# A nanobody against a Percomorphaceae CARD domain-containing protein

Target, a CARD domain-containing protein from Percomorphaceae: MDTNLYTGSKHFVDKHRVQLIQRVSNVAPILDDLLGNDVISQESYHSIMALPTSQDKMRTLYSHLNTERCNDIFYKILLKNEKHLIDEFSAK

Starting nanobody, numbered sequentially: QVQLVESGGGLVQAGGSLRLSCAASRRISDDYAMAWFRQAPGKEREFVAKIDLYLDFPTYGDSVKGRFTISRDNAEYLVYLQMDSLKPEDTAVYYCAAMRASTYRENIRGIDYWGQGTQVTVSS

Predicted starting complex, target first:
Amino acid sequence: MDTNLYTGSKHFVDKHRVQLIQRVSNVAPILDDLLGNDVISQESYHSIMALPTSQDKMRTLYSHLNTERCNDIFYKILLKNEKHLIDEFSAK
Amino acid sequence: QVQLVESGGGLVQAGGSLRLSCAASRRISDDYAMAWFRQAPGKEREFVAKIDLYLDFPTYGDSVKGRFTISRDNAEYLVYLQMDSLKPEDTAVYYCAAMRASTYRENIRGIDYWGQGTQVTVSS
């Protein structure tokens, strides 16, 4: 049942968007990797880092995920930095 | 310490192709990226291409996008730069580099290892 939702047309990071926004508190290492891979510009990096809450940071970084390729990169970065969260969401 | 050795440079006519190789003296951790930079006479060192070793994801400088391809060997000790549709303005010394994958591509001071460089000359 749950595996059908996971293998459907919706990417993992879109399926769990709300929970990822709420649960990822340490956004800085994620932004570092996104900058290093040119997913976000240096200007965007600094403007996101200046936002007051992790939720605002995460919400705003989602606006830069415009392609399936960006979603794949973001997923791999989450596996690197938030494995416990990815494992939790995958078990549900 | 990691030593990086470039090879494959040379003289080629405009419109031609070259393939550069970079060999690392030992395995590089997958939290690193391998990159190519170039420096033309009288100019600053310029970012060419980078490949994140964990993500296996390439990024390119604007002036080479669509013409150059960075790739790596299964052994992870060897990185290539395939250069197609070469132009005289591509003439430069090309340097292999290694840095943390999160290092911003224009942050030359954040590069951990540099190669000695290989000359590429593109004639009209």

All structures and binding outcomes here are computational predictions, and none comes from an assay.

## The CDR2 loop

The first variant changed the binder's Tyr54 to Phe, Leu55 to Trp and Phe57 to His, and the predicted effect was negative. In the parent, Tyr54 had rested against the target's Lys76 and Lys80, Leu55 against Lys76, and Phe57 against Asn37, Arg69 and Ile73. The variant could not be placed reliably, so the starting design stayed.

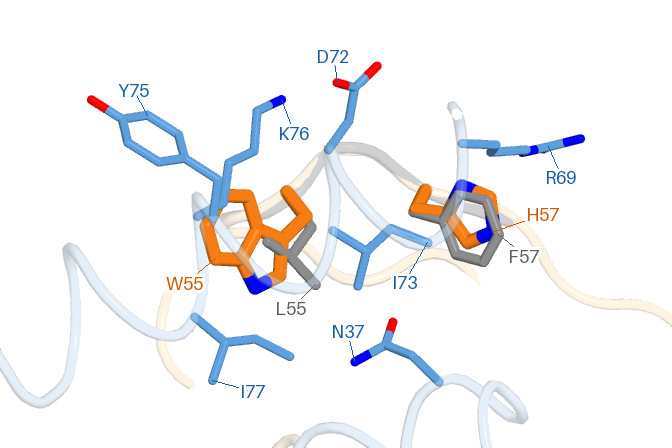
Leu55 to Trp and Phe57 to His, overlaid on the parent's pose near target Asn37, Ile73 and Lys76, with old side chains gray, new ones orange and target residues blue. Dashes in these pictures mark polar contacts in a single prediction; a bond that most other predictions lack is treated as absent in the text.

Tyr54 to Asp, Leu55 to His and Thr59 to Glu were also expected to reduce affinity. No dependable pose emerged. Thr59 had touched the target's Asn37 and Asp38, where a glutamate might meet charge repulsion.

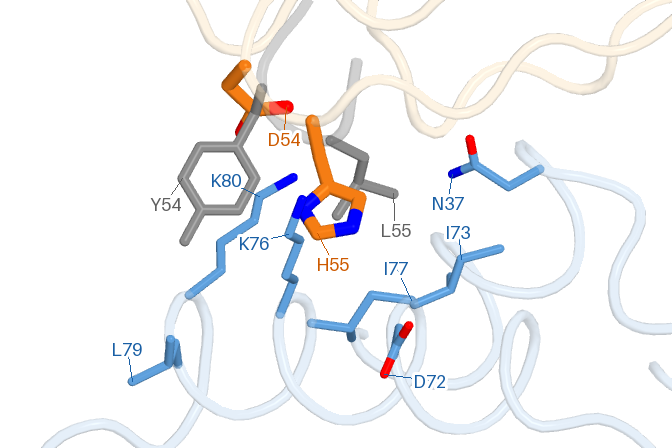
Leu55 to His and Tyr54 to Asp, overlaid on the parent's pose near target Lys76 and Lys80.

## CDR3 and the target's Leu35 and Gln42

Pairing Leu55 to Trp with Tyr104 to Ser had a negative predicted effect and left the binding mode uncertain. Tyr104 had lain against the target's Leu35 and Gln42, hydrogen-bonding to the latter, and serine was probably too short to replace it.

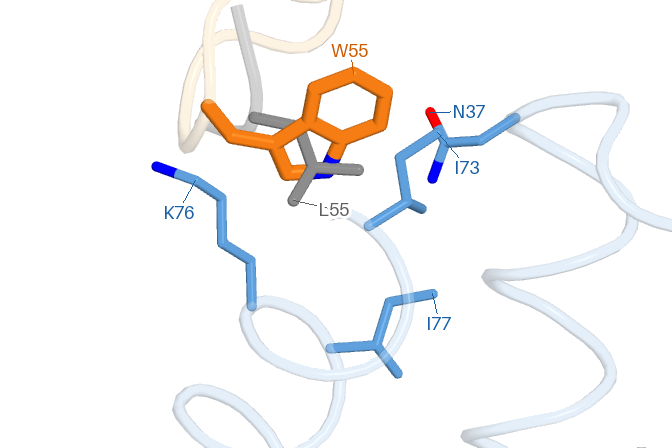
Leu55 to Trp beside target Asn37, Ile73, Lys76 and Ile77.

Ala101 to Gly with Tyr104 to Arg was expected to enhance affinity, and this variant became the parent. Arg104 kept the contact with the target's Leu35 but lost Gln42, while Gly101 only brushed Asp33, Gly36 and Asn37. These contacts did not explain the gain, though glycine may have let the loop settle differently.

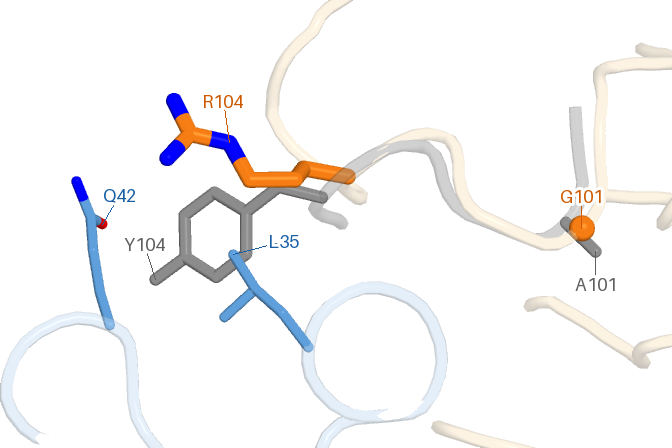
Tyr104 to Arg and Ala101 to Gly, with target Leu35 and Gln42.

For Pro58 to Thr, Arg104 to Tyr and Glu106 to Gly, the predicted effect was positive, and all were carried forward. Thr58 made a backbone hydrogen bond to the target's Arg69, which proline had only grazed. Tyr104 regained packing against Gln42, and Gly106 gave up a marginal contact there. The new interactions may have outweighed several costs: Tyr54 lost the target's Lys76, Leu55 lost Asn37, and the binder's Asp52 came near the like-charged target Asp33.

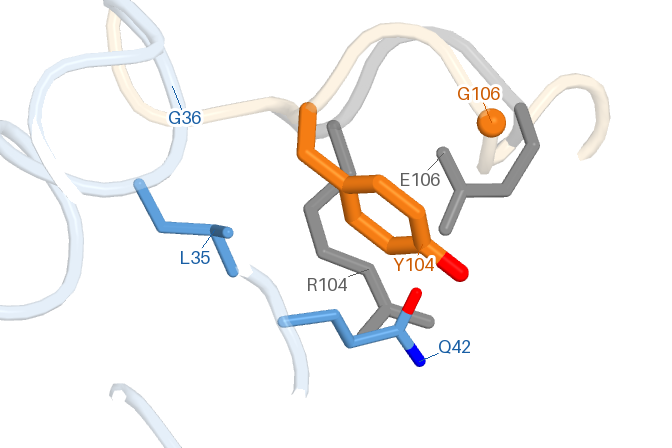
Arg104 to Tyr and Glu106 to Gly, with target Leu35, Gly36 and Gln42.

## CDR2 and the target's Asn37, Ile73 and Lys80

Tyr54 to Ala, Phe57 to Val and Thr103 to Leu together were expected to enhance affinity, giving the next parent. Ala54 let go of the target's Lys80, and Leu55 picked it up while leaving Ile73. Val57 held Asn37 and Ile73 but not Arg69, and Leu103, like threonine, scarcely reached Gly36. Trimming the aromatics may have let CDR2 seat better.

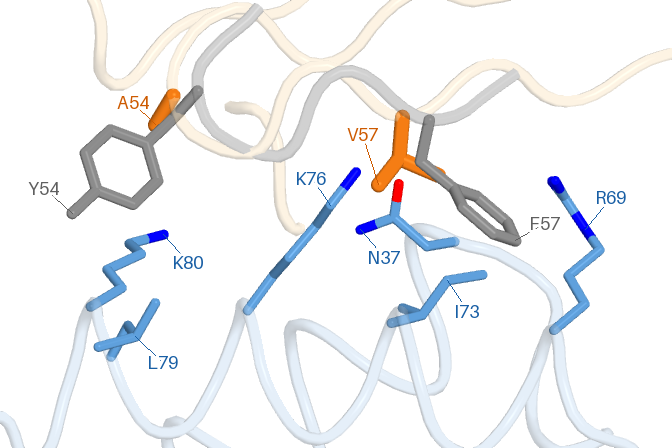
Phe57 to Val and Tyr54 to Ala near target Asn37, Arg69, Ile73 and Lys80.

The predicted effect of Asp52 to Asn, Ala54 to Leu and Leu55 to Phe was negative, so the parent was kept. Leu54 reached the target's Lys80, and Phe55 spread onto Asp33 and Asn37, adding a backbone hydrogen bond to Lys76. Asn52 removed the charge conflict with Asp33 but lost the hydrogen bond to Asn37. Broader contact was apparently not enough.

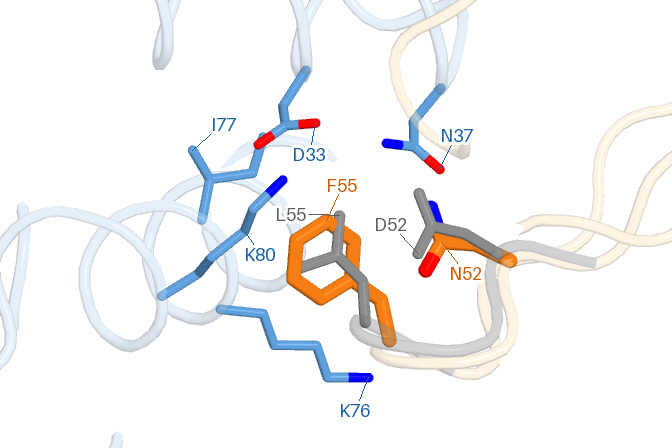
Leu55 to Phe and Asp52 to Asn, with target Asp33, Asn37, Lys76, Ile77 and Lys80.

Asp52 to Leu, Asp56 to Pro and Gly101 to Thr were expected to reduce affinity sharply, and gave no trustworthy pose. Leucine could not reproduce Asp52's hydrogen bond to the target's Asn37. The other positions had made only glancing contact, but adding proline and removing glycine could have distorted the loops.

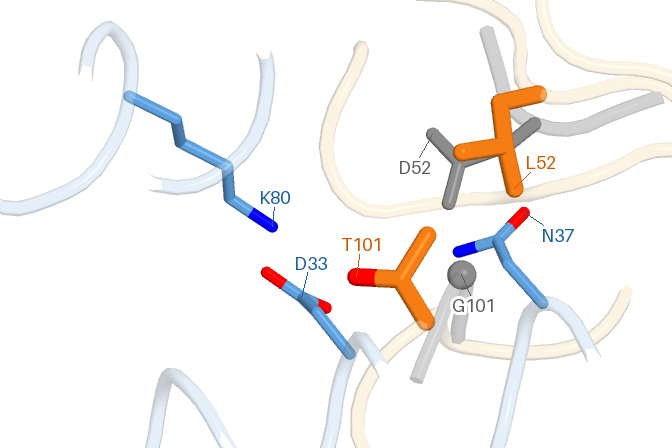
Gly101 to Thr and Asp52 to Leu, overlaid on the parent's pose near target Asp33, Asn37 and Lys80.

## Both loops along the target's Asp32 to Asp38 stretch

Leu55 to Phe, Leu103 to Phe and Arg105 to Tyr had a strongly negative predicted effect. The pose was unresolved, but tyrosine could not have kept Arg105's salt bridge to the target's Asp38. Phe55 had already appeared in a well-defined complex, which made the CDR3 mutations the likelier cause.

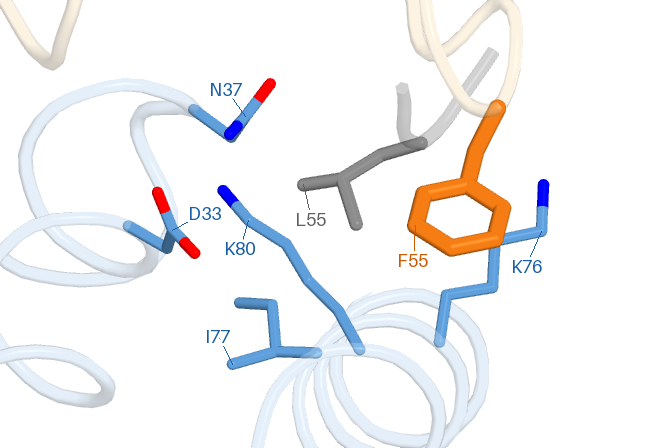
Leu55 to Phe, overlaid on the parent's pose near target Lys76, Ile77 and Lys80.

With Asp52 to Asn, Ser102 to Lys and Tyr104 to His, a large reduction in affinity was expected. Asn52 again lost the bond to the target's Asn37. Lys102 touched Asp32 but no longer Asp33, and formed no salt bridge despite its complementary charge. His104 still met Leu35 and Gln42.

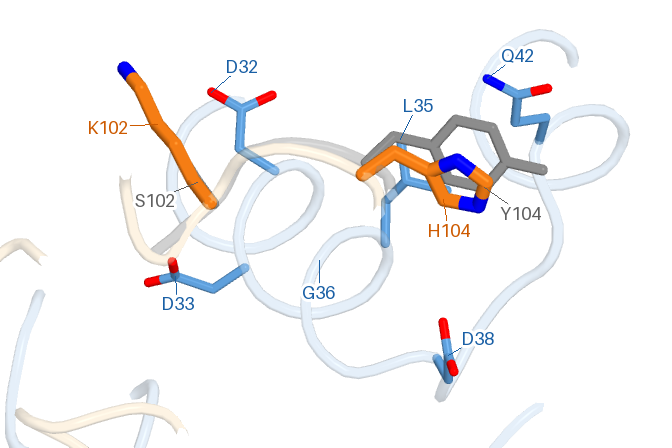
Ser102 to Lys and Tyr104 to His, with target Asp32, Asp33, Leu35 and Gln42.

Reverting Val57 to Phe and Gly101 to Ala had a markedly negative predicted effect, with no convincing pose. Val57 had sat against the target's Asn37 and Ile73, and Gly101 near Gly36 and Asn37. Both larger residues had been accommodated in the starting design, so any crowding presumably depended on the intervening mutations.

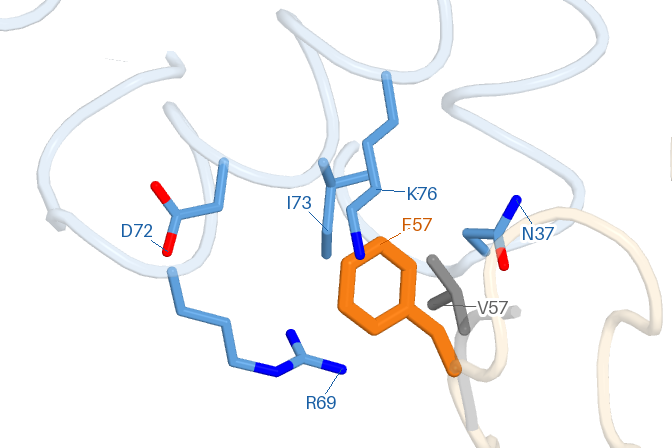
Val57 to Phe near target Asn37, Arg69 and Ile73.

Asp52 to Tyr, Leu55 to Phe and Arg105 to Gln were expected to reduce affinity greatly. This variant also lacked a reliable pose. It put a bulky ring where Asp52 had bonded to the target's Asn37, and removed the charge that had paired with Asp38.

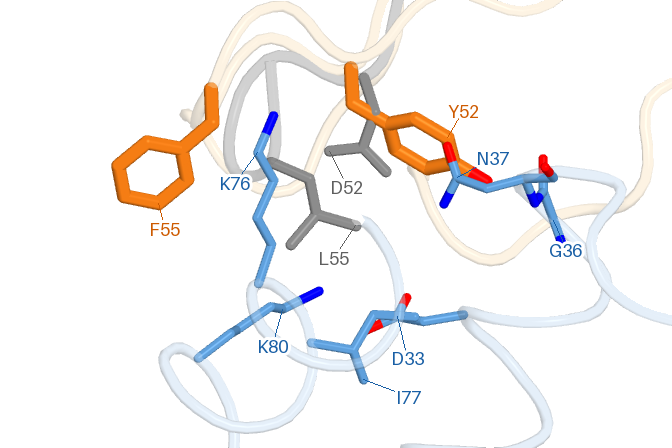
Leu55 to Phe and Asp52 to Tyr, overlaid on the parent's pose near target Asp33, Asn37 and Lys76.

For Val57 to Leu, Thr58 to Tyr and Thr59 to Tyr, the predicted effect was strongly negative and the placement uncertain. The parent's compact residues had fitted against the target's Asn37, Asp38, Arg69 and Ile73, and enlarging them together may have overfilled that space.

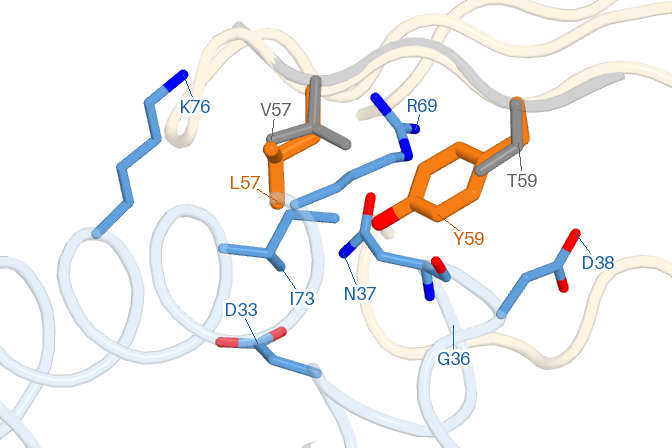
Thr59 to Tyr and Val57 to Leu, overlaid on the parent's pose near target Asn37, Asp38, Arg69 and Ile73.

## Polar contacts at the target's Gly36 to Asp38

Lys50 to Asn with Arg105 to His was expected to reduce affinity substantially, and yielded no settled pose. Lys50 had hydrogen-bonded to the backbone of the target's Gly36. Asparagine may have been too short for that, and mostly neutral histidine a poor partner for Asp38.

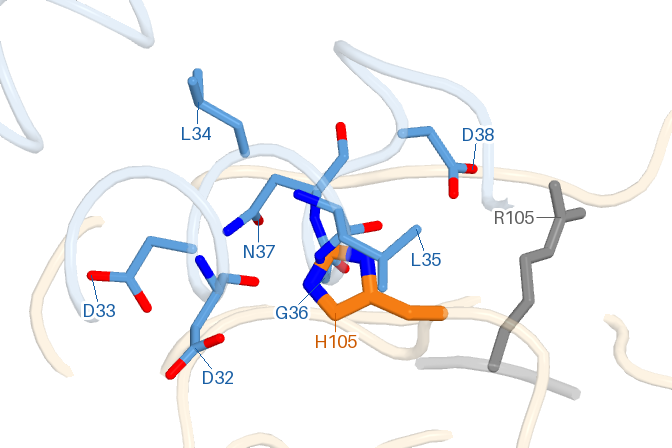
Arg105 to His, overlaid on the parent's pose near target Gly36, Asn37 and Asp38.

Lys50 to Asp, Ser102 to Tyr and Arg105 to His likewise had a large negative predicted effect and no credible pose. Besides removing the same polar anchors, they brought negative charge toward an acidic surface and bulk toward the target's Asp32 and Asp33.

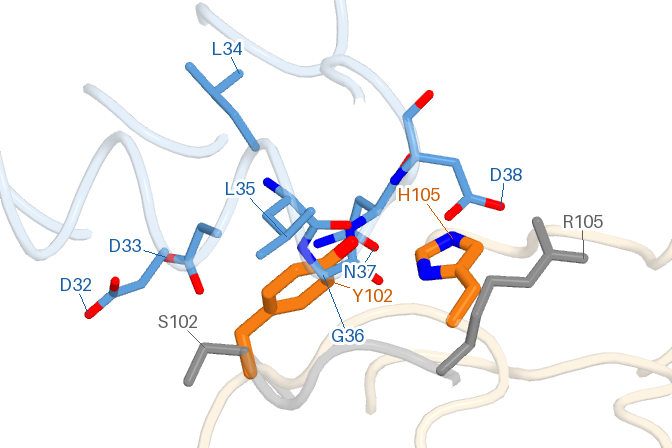
Ser102 to Tyr and Arg105 to His, overlaid on the parent's pose near target Asp32, Asp33 and Asp38.

Asp52 to Asn with Thr59 to Asn was expected to reduce affinity. This time Asn52 kept the hydrogen bond to the target's Asn37. Asn59 still touched Asp38 and traded packing on Asn37 for a bond to its backbone. The contacts offered no clear reason for the loss.

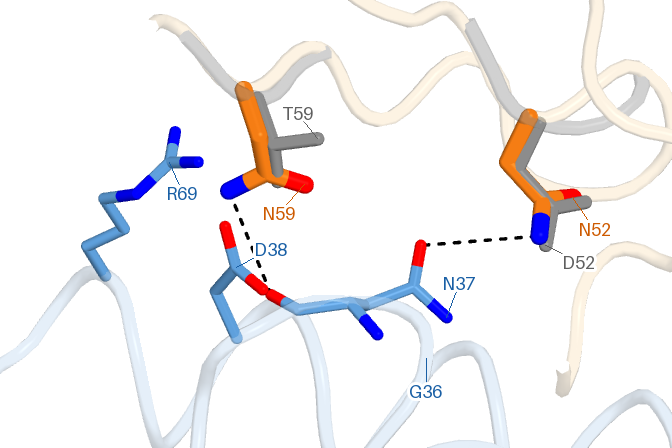
Thr59 to Asn and Asp52 to Asn, with target Gly36, Asn37, Asp38 and Arg69.

## What the target favors

The best design carried Tyr54 to Ala, Phe57 to Val, Pro58 to Thr, Ala101 to Gly, Thr103 to Leu and Glu106 to Gly. Its predicted binding was far better than the starting design's, with moderate confidence in the modelled interface.

Final sequence: QVQLVESGGGLVQAGGSLRLSCAASRRISDDYAMAWFRQAPGKEREFVAKIDLALDVTTYGDSVKGRFTISRDNAEYLVYLQMDSLKPEDTAVYYCAAMRGSLYRGNIRGIDYWGQGTQVTVSS

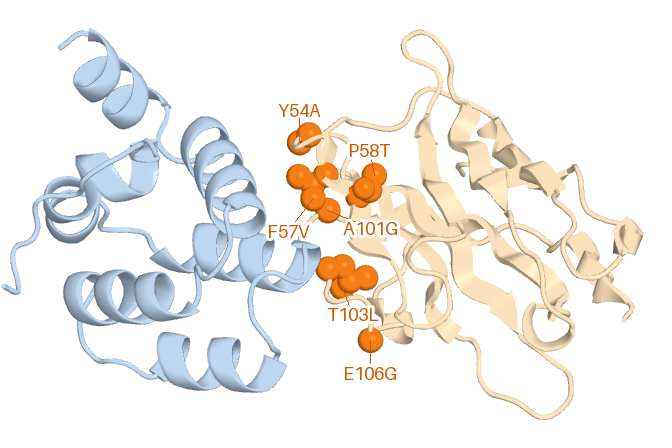
The final complex, with the target pale blue, the binder pale orange and side chains differing from the start as orange spheres.

No mutation was tested alone, so individual preferences remain inferences. The predictions favor long, positive binder side chains at 50 and 105, for the target's Gly36 backbone and Asp38. They favor Asp52 bonding to the target's Asn37, despite nearby Asp33.

Elsewhere in CDR2 they favor modest size: Ala54, Leu55 against the target's Lys76, Ile77 and Lys80, Val57 against Asn37 and Ile73, Thr58 by Arg69, and Thr59 against Asn37 and Asp38. In CDR3 they favor Gly101, a small Ser102 beside the target's Asp32 and Asp33, and a large residue at 104 against Leu35, with tyrosine also reaching Gln42.

They disfavor removing the charges at binder positions 50, 52 and 105, adding bulk at 55, 57 to 59 or 102, and enlarging CDR2 simply to gain contact.